Side-chain requirements of a minibinder against beta-lactamase hcpC

The site on beta-lactamase hcpC posed a problem of mixed chemistry. Its largely helical surface placed aromatic rings, methionines and small alanines among amides and charged groups, so a binder had to cover nonpolar patches without stranding polar atoms away from water. Variants of a 71-residue minibinder were compared at this site. All structures and outcomes were computed predictions of the interface, with no experimental support.

Target sequence: MTEQTEQDLGLIAYQQGDYETAFAEWHKLALNDNPQACHNIAMLYEMGQGVEQDLELAKHWCEQAIKLGLVEAQHHLGYLLLESDPIAALECWQKAAEAGLAQAQYDLGGQYAAGDIIPQDNDTAADWYEEAAMQGHTEAQFHLGVLYANAEQYANARHWWLQAAEQGHELAQFNLQRMKEMGL

Starting binder sequence: MTIEEAAELGEAFLDSDDDDEEKRQELIQLLEKALVKESHKDNRKAYSGGGGISSSSIAAAAVLVALVLRR

A model of the two together, with the target as the first chain:
């Protein structure tokens, strides 16, 4: 949930579980071109909170937030499209990643690493993961370390796993100890 | 294939004397694919205040790294 001003009545209602009031308050803000409120409404429709679940309305409200400049809504629309139109989902993530959103950079890197929707490309995956990792994205730091370790570039793997471990990533901590035991 | 099934295949390879590099790389990719798929299932909830790393994802990531670090 993105914070707004200290008088976000929709957020207050949402945190109290009063989703109908949250919808009403955010809808007022959305009608006045508030991009975060548009995105909050999209989430209510996605989850069926205070309204009946409706994925088409969730997409619509993400699109309104995108028109108003909210990069997070661009990334979220990608998730809403992932099963029905995976190519369009990747296009959404590409736009959000190019705008600097670390989570989108991580998700896009993951798609190149997996090679599911698009052919596997570990170099492109590493480039996107690095963008996210440089912003402190912990899972990107972990998975970038995996790519480097698989390429036998152990100094680079250690560098990124140290950063993930510093943020409390337990598998990165374990991997650093294992590398030390292996003399890597 | 499920993330649990991918982890089981990786574990079976690790428990064997098999040193087939092509098979090891195939299992690494299989686990990466399963982990990405699992993470996207939970990331839809990130915008509604949910999300987290499942115990199956943690177990699969451990198998992935064991495959990667095997020499």
């Amino acid at each position: 949930m993105t914070e707004q001003t200290e008088q976000d009545l929709g957020l207050i209602a949402y945190q109290q579980g009063d989703y109908e009031t949250a919808f009403a308050e955010w809808h007022k803000l959305a009608l006045n071109d508030n991009p975060q409120a548009c995105h909050n409404i999209a989430m209510l429709y996605e989850m069926g909170q205070g309204v009946e679940q409706d994925l088409e309305l969730a997409k619509h409200w993400c699109e309104q937030a995108i028109k108003l400049g909210l990069v997070e809504a661009q990334h979220h629309l990608g998730y809403l499209l992932l099963e029905s139109d995976p190519i369009a989902a990747l296009e959404c993530w590409q736009k959000a990643a190019e705008a600097g959103l670390a989570q989108a950079q991580y998700d896009l890197g993951g798609q190149y690493a997996a090679g599911d929707i698009i052919p596997q490309d570990n170099d492109t995956a590493a480039d996107w993961y690095e963008e996210a990792a440089m912003q402190g994205h912990t899972e990107a730091q972990f998975h970038l370390g995996v790519l480097y370790a698989n390429a036998e570039q152990y100094a680079n793997a250690r560098h990124w796993w140290l950063q993930a471990a510093e943020q409390g990533h337990e598998l990165a901590q374990f991997n650093l100890q294992r590398m030390k035991e292996m003399g890597l | 294939m499920t993330i649990e099934e991918a982890a089981e295949l990786g574990e079976a390879f690790l428990d064997s004397d098999d040193d087939d590099e092509e098979k090891r790389q195939e299992l690494i990719q299989l686990l990466e694919k399963a982990l990405v798929k699992e993470s996207h299932k939970d990331n839809r909830k990130a915008y509604s205040g949910g999300g987290g790393i499942s115990s199956s994802s943690i177990a699969a990531a451990a198998v992935l790294v064991a495959l990667v670090l095997r020499r």

In the starting model, the binder's second helix reached from target N150 past A114 to Y79, while its third helix lay against target F142, V146 and M179. Each mutant was made from the running best, initially the starting design, and its mutations were carried forward only if it ranked higher.

The first mutant changed V to E at position 68 and R to A at position 71. On the third helix, V68 had rested against target A149 and N150, while the terminal R71 had grazed target Y154. In predicted binding, the pair made the binder far inferior to the running best. No reliable bound arrangement emerged, possibly because a carboxylate is costly to bury where valine had sat.

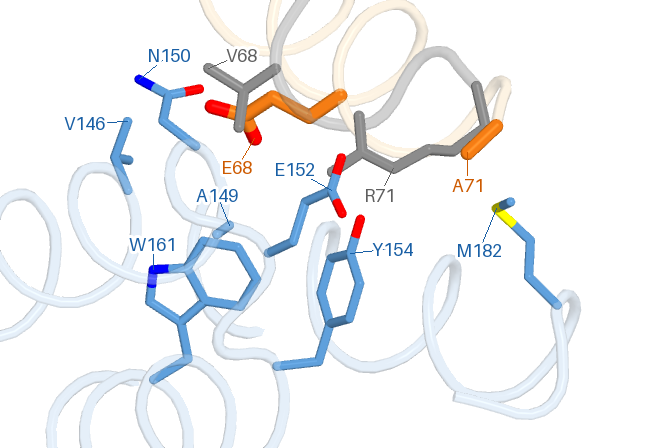
Binder V68E and R71A near target A149, N150 and Y154, with old side chains in gray, new ones in orange and target residues in blue. The close-ups each come from a single predicted structure, whose polar contacts are dashed; only those that persist from model to model count as bonds in the text.

The mutation of I to V at position 58 shortened a third-helix residue that had only brushed target L171. With it in the binder, predicted affinity held about level. Valine kept that marginal contact, suggesting that the lost methyl group had done little. A new salt bridge from binder R44 to target E46 brought no evident benefit.

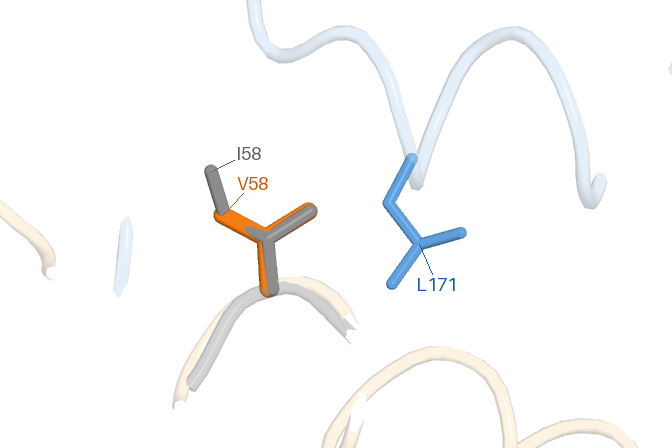
Binder I58V beside target L171.

Another mutant combined I to Y at position 28, on the second helix at the fringe of target N150, with V to D at position 68, against target A149 and N150. Its modelled affinity was far lower than that of the running best. The binder could not be placed with confidence. An acid at position 68 was again suspect, although the bulky tyrosine may have contributed.

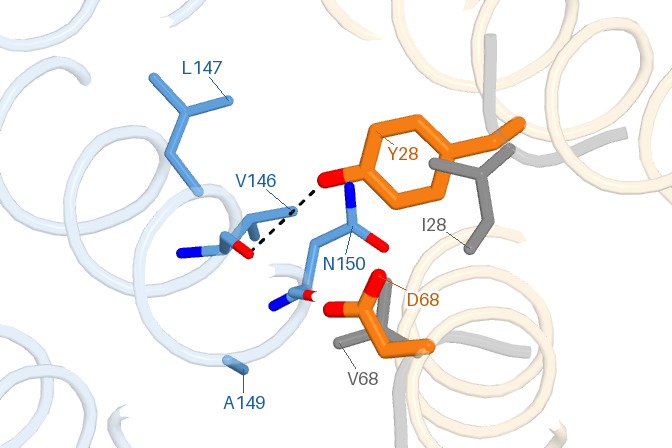
Binder V68D and I28Y near target V146, A149 and N150.

On the second helix, Q to I at position 29 accompanied N to R at position 43. Q29 had hydrogen-bonded to the backbone of target A114 and touched Q120, while N43 had hydrogen-bonded to target Y79. These changes were predicted to leave binding roughly on par with the running best. I29 still met target Q120, and R43 lay against target Y79 and Q103, so the hydrogen bonds appeared replaceable by packing.

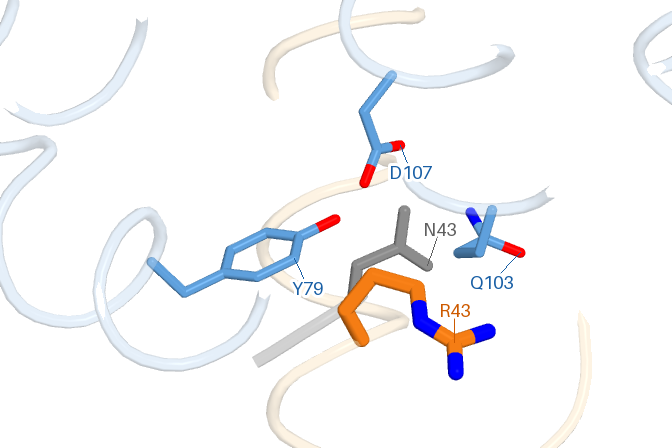
Binder N43R among target Y79, Q103 and D107.

The mutation of K to R at position 37 altered a second-helix residue with no persistent target contact. When it was introduced, predicted affinity rose, and this mutant became the running best. R37 lay against D116, in a target loop, and formed a salt bridge with it. Arginine's longer reach and broad guanidinium group probably engaged the carboxylate more readily than lysine did.

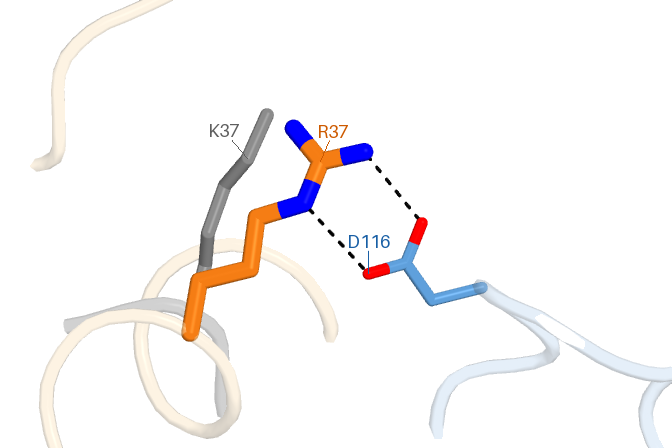
Binder K37R beside target D116.

On the third helix, V to E at position 65 was paired with L to R at position 69. V65 had contacted target F142 and N175, and L69 had nestled among target R178, M179 and M182. Compared with the running best, this mutant had far lower computed affinity. It adopted no dependable pose, plausibly because two charges had entered a largely nonpolar patch, one beside the like-charged target R178.

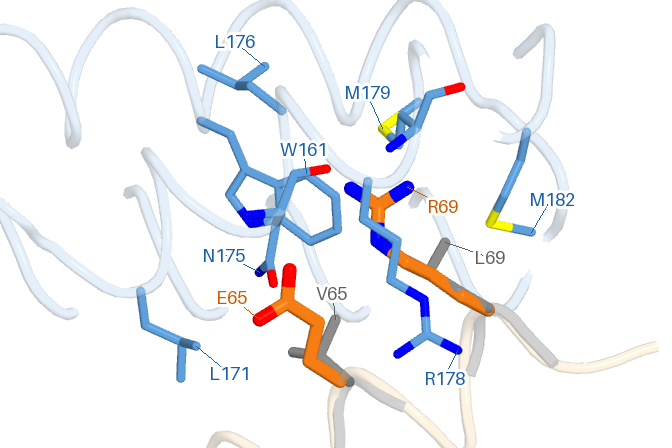
Binder L69R and V65E, overlaid on the earlier design's pose, near target N175, R178, M179 and M182.

The next mutant changed K to V at position 33, on the second helix against target A114 and D116, and I to V at position 53, in a loop against target E139. In modelled binding, it stood about level with the running best. Both valines retained those partners, which suggested that neither contact required the longer side chain.

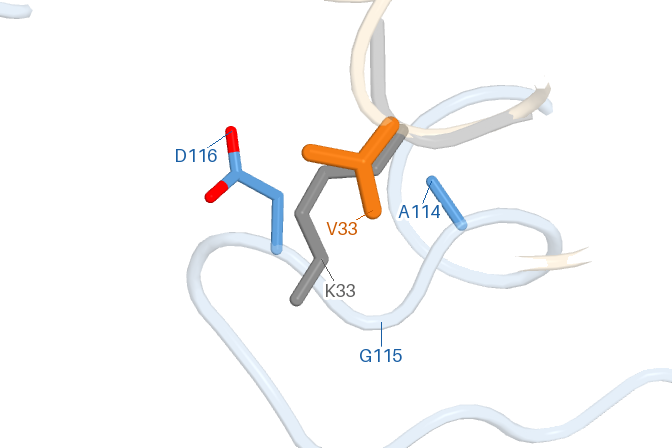
Binder K33V beside target A114, G115 and D116.

K to R at position 33 was then combined with V to L at position 68. The lysine had touched target A114 and D116, and the valine target A149 and N150. With both mutations in place, predicted affinity fell sharply. Although each was conservative, no trustworthy complex was obtained. Position 68 may have been sensitive to shape as well as charge, but an effect of R33 could not be excluded.

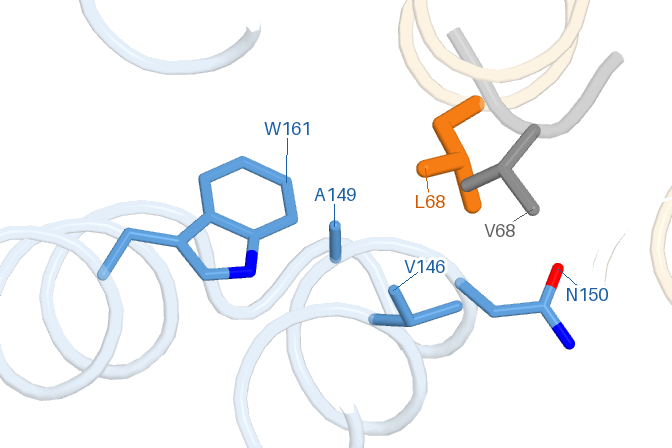
Binder V68L near target V146, A149, N150 and W161.

A third-helix mutant carried A to Q at position 66, which had skimmed target R178, and L to W at position 69, which had contacted target R178, M179 and M182. Its expected affinity was lower than that of the running best. Q66 found no lasting partner, whereas W69 added target Y154, W161 and L184 and a hydrogen bond to N175. However, the binder shifted, and its second helix exchanged some contacts for others. Accommodating the large indole may have compromised the fit elsewhere.

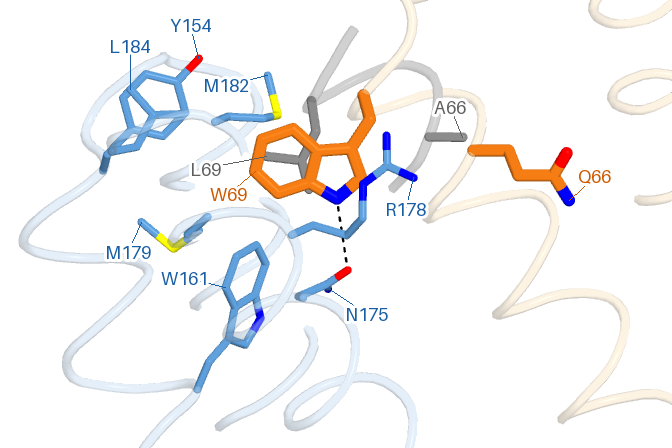
Binder L69W and A66Q among target Y154, W161, R178 and M182.

R to T at position 37 was tested with Y to K at position 47. R37 had paired with target D116, while Y47, further along the second helix, had contacted target H39, M43 and H76 and hydrogen-bonded to H75. The two mutations made the binder far inferior to the running best in predicted binding. Its placement became uncertain, presumably reflecting the loss of a well-surrounded aromatic ring, the salt bridge, or both.

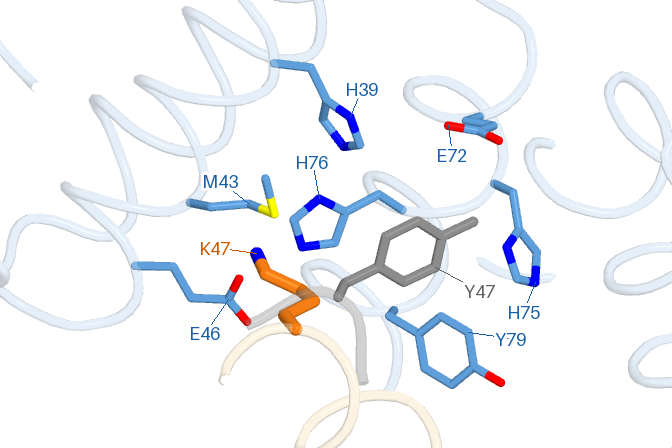
Binder Y47K, overlaid on the earlier design's pose, among target H39, M43, H75 and H76.

Also on the second helix, R to Y at position 24 accompanied K to H at position 33. R24 had scarcely reached target N150, and K33 had rested on target A114 and D116. When these mutations were introduced, computed affinity dropped steeply. Y24 made no consistent contact, while H33 kept both partners and hydrogen-bonded to target D116, which lost its salt bridge to binder R37. Competition for the carboxylate was plausible, but did not fully explain so large a decline.

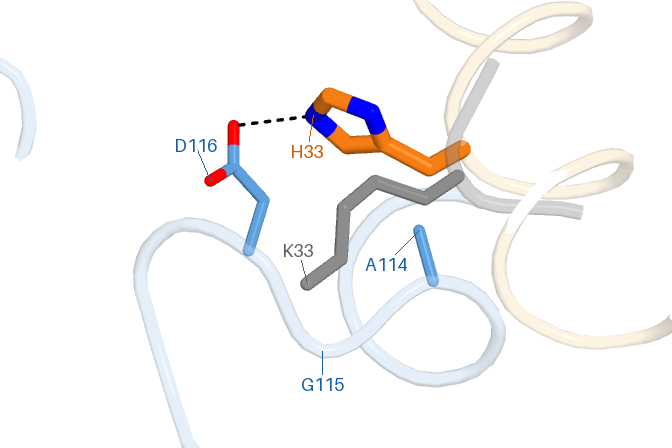
Binder K33H beside target A114, G115 and D116.

R to K at position 37, the partner of target D116, was combined with H to F at position 40. On the second helix, H40 had contacted target Y79, L82, W93 and D107 and hydrogen-bonded to Q111. This mutant's predicted affinity was lower than that of the running best. Lysine did maintain the salt bridge here, but F40 lost the hydrogen bond and target L82, and binder A62 parted from target L171. The larger ring may have fitted poorly, or lysine may again have served less well than arginine.

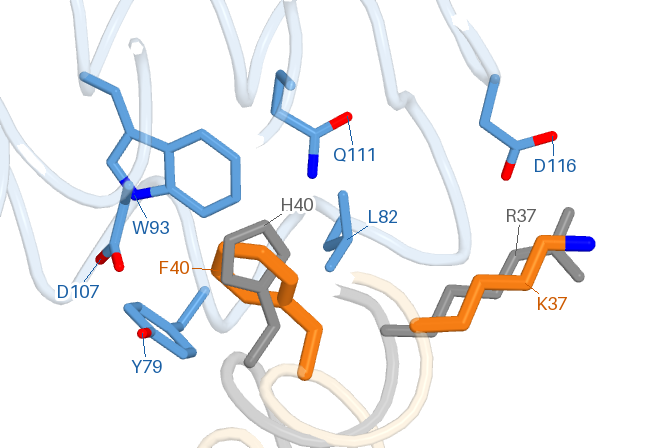
Binder H40F and R37K near target Y79, W93, Q111 and D116.

Another mutant changed E to W at position 32 and I to A at position 58. From the second helix, E32 had lightly touched target A113, A114 and V146, as I58 had target L171. In modelled binding, the result was far inferior to the running best. A58 remained peripheral, while W32 contacted target A113, Y129, H143, V146 and L147 and hydrogen-bonded to N122. The binder moved, and its Q25 and Q29 lost their hydrogen bonds to the target, suggesting that the indole had acted as a wedge.

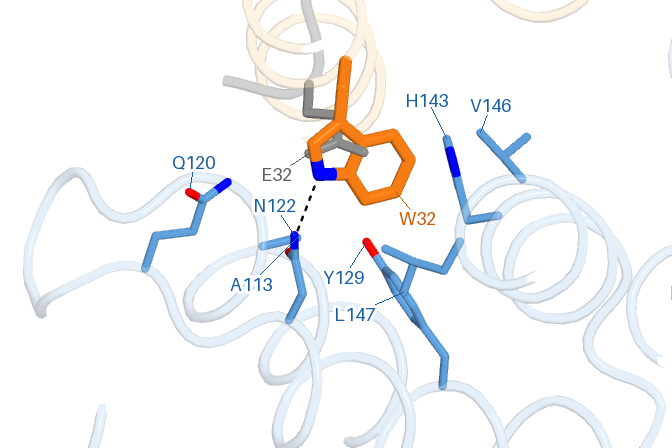
Binder E32W among target A113, N122, Y129 and H143.

A to F at position 61 came with R to H at position 71. On the third helix, A61 had lain against target F142, and in the running best R71 formed a salt bridge with target E152. With these substitutions, predicted affinity fell. F61 reached both F142 and H143 of the target, but H71 merely grazed target M182. The lost charge pair may have outweighed the added aromatic contact.

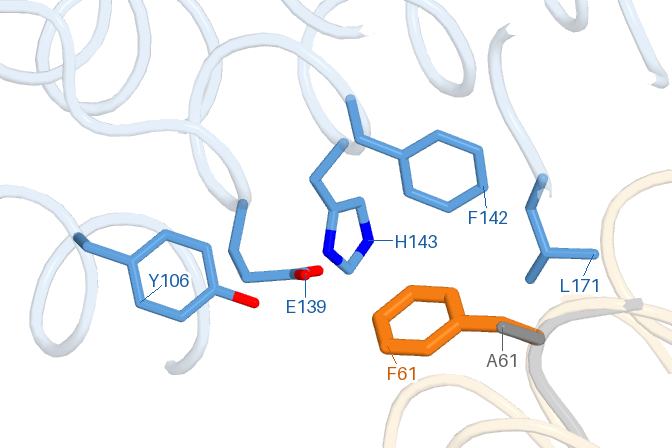
Binder A61F near target Y106, F142 and H143.

E to T at position 32 was paired with H to V at position 40. E32 had skirted target A113, A114 and V146, while H40 had sat by target Y79 and W93 and hydrogen-bonded to Q111. The mutant's computed affinity was higher than that of the running best, which it replaced. T32 settled against target A113, and V40 retained the two aromatic partners without the hydrogen bond. Binder R44 gained a salt bridge to target E46 and a hydrogen bond to the backbone of target Y79. Compact side chains probably let the helix seat better, though neither mutation could be credited alone.

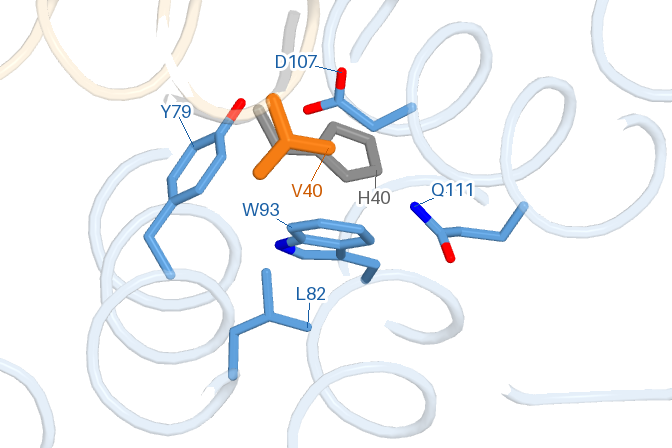
Binder H40V among target Y79, W93 and Q111.

In this background, Q to L at position 29 accompanied V to Y at position 36. Q29 had hydrogen-bonded to target Q120 and the backbone of A113 and A114, while V36, on the same helix, had covered target G110 and A114. Binding was predicted to be about on par with the running best. L29 touched target A114, and Y36 added target D116 and a hydrogen bond to Q111. These gains may have been offset by the loss of Q29's hydrogen bonds and binder R71's salt bridge.

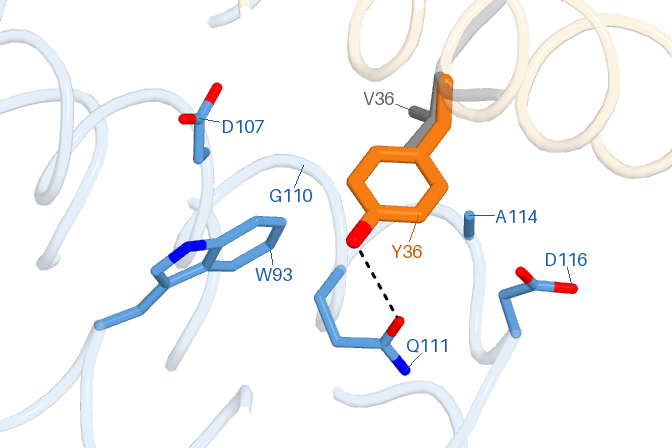
Binder V36Y near target G110, Q111, A114 and D116.

L to I at position 35, a second-helix site without a regular partner, was combined with V to S at position 65, which had contacted target F142 and N175. When both were introduced, predicted affinity rose, giving a new running best. I35 only brushed target H143, whereas S65 hydrogen-bonded to target N175, and binder L69 gained contacts with target W161 and N175. A small, neutral hydroxyl may have suited this spot better than the earlier glutamate, although serine's contribution was not isolated.

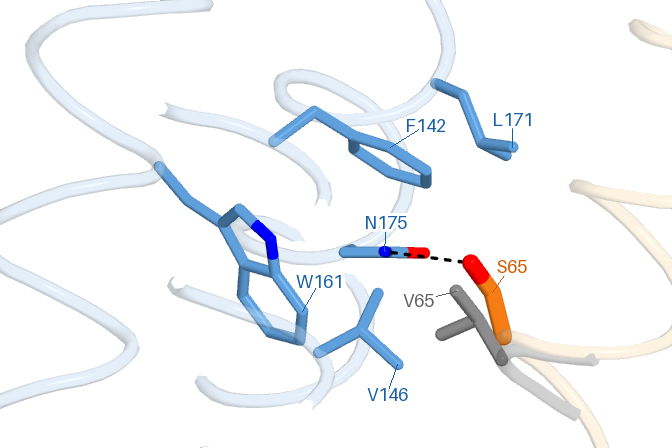
Binder V65S among target F142, W161 and N175.

This mutant was the best design overall, and its predicted binding was far better than that of the start. It carried T32, I35, R37, V40 and S65 and formed a confidently modelled interface.

Final binder sequence: MTIEEAAELGEAFLDSDDDDEEKRQELIQLLTKAIVRESVKDNRKAYSGGGGISSSSIAAAAVLSALVLRR

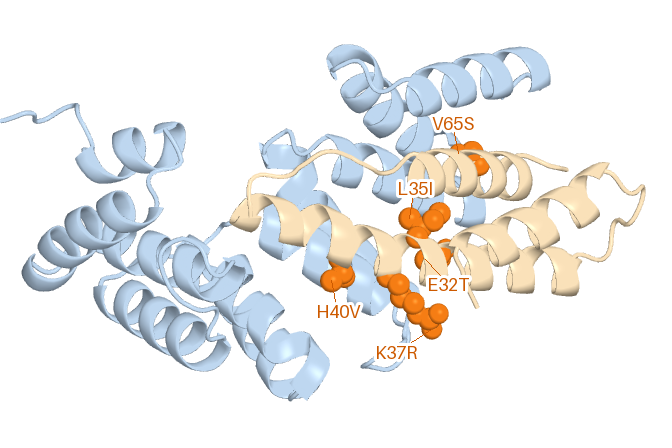
The final complex, with the target in pale blue, the binder in pale orange and side chains that differ from the start as orange spheres.

Taken together, the predictions favored compact packing supported by specific polar contacts. On the binder's second helix, they preferred arginine at position 37 facing target D116, the only gain traced to a single mutation. They also favored threonine at 32 against target A113 together with valine at 40 against target Y79 and W93, and retention of tyrosine at 47 among the target's histidines. On the third helix, the preferred set was alanine at 61, serine at 65 facing target N175, valine at 68 against target A149 and N150, and leucine at 69 beside target W161 and M179, followed by the terminal arginine. Binder positions 29, 36, 43, 53 and 58 tolerated the substitutions tried.

The features to avoid were all inferred from double mutants: charges at binder positions 65, 68 and 69, leucine at 68, lysine at 47, histidine or arginine at 33, and bulky aromatic rings at 32, 40, 61 and 69. Side chains that touched more of the target were not favored when the binder's pose shifted to admit them.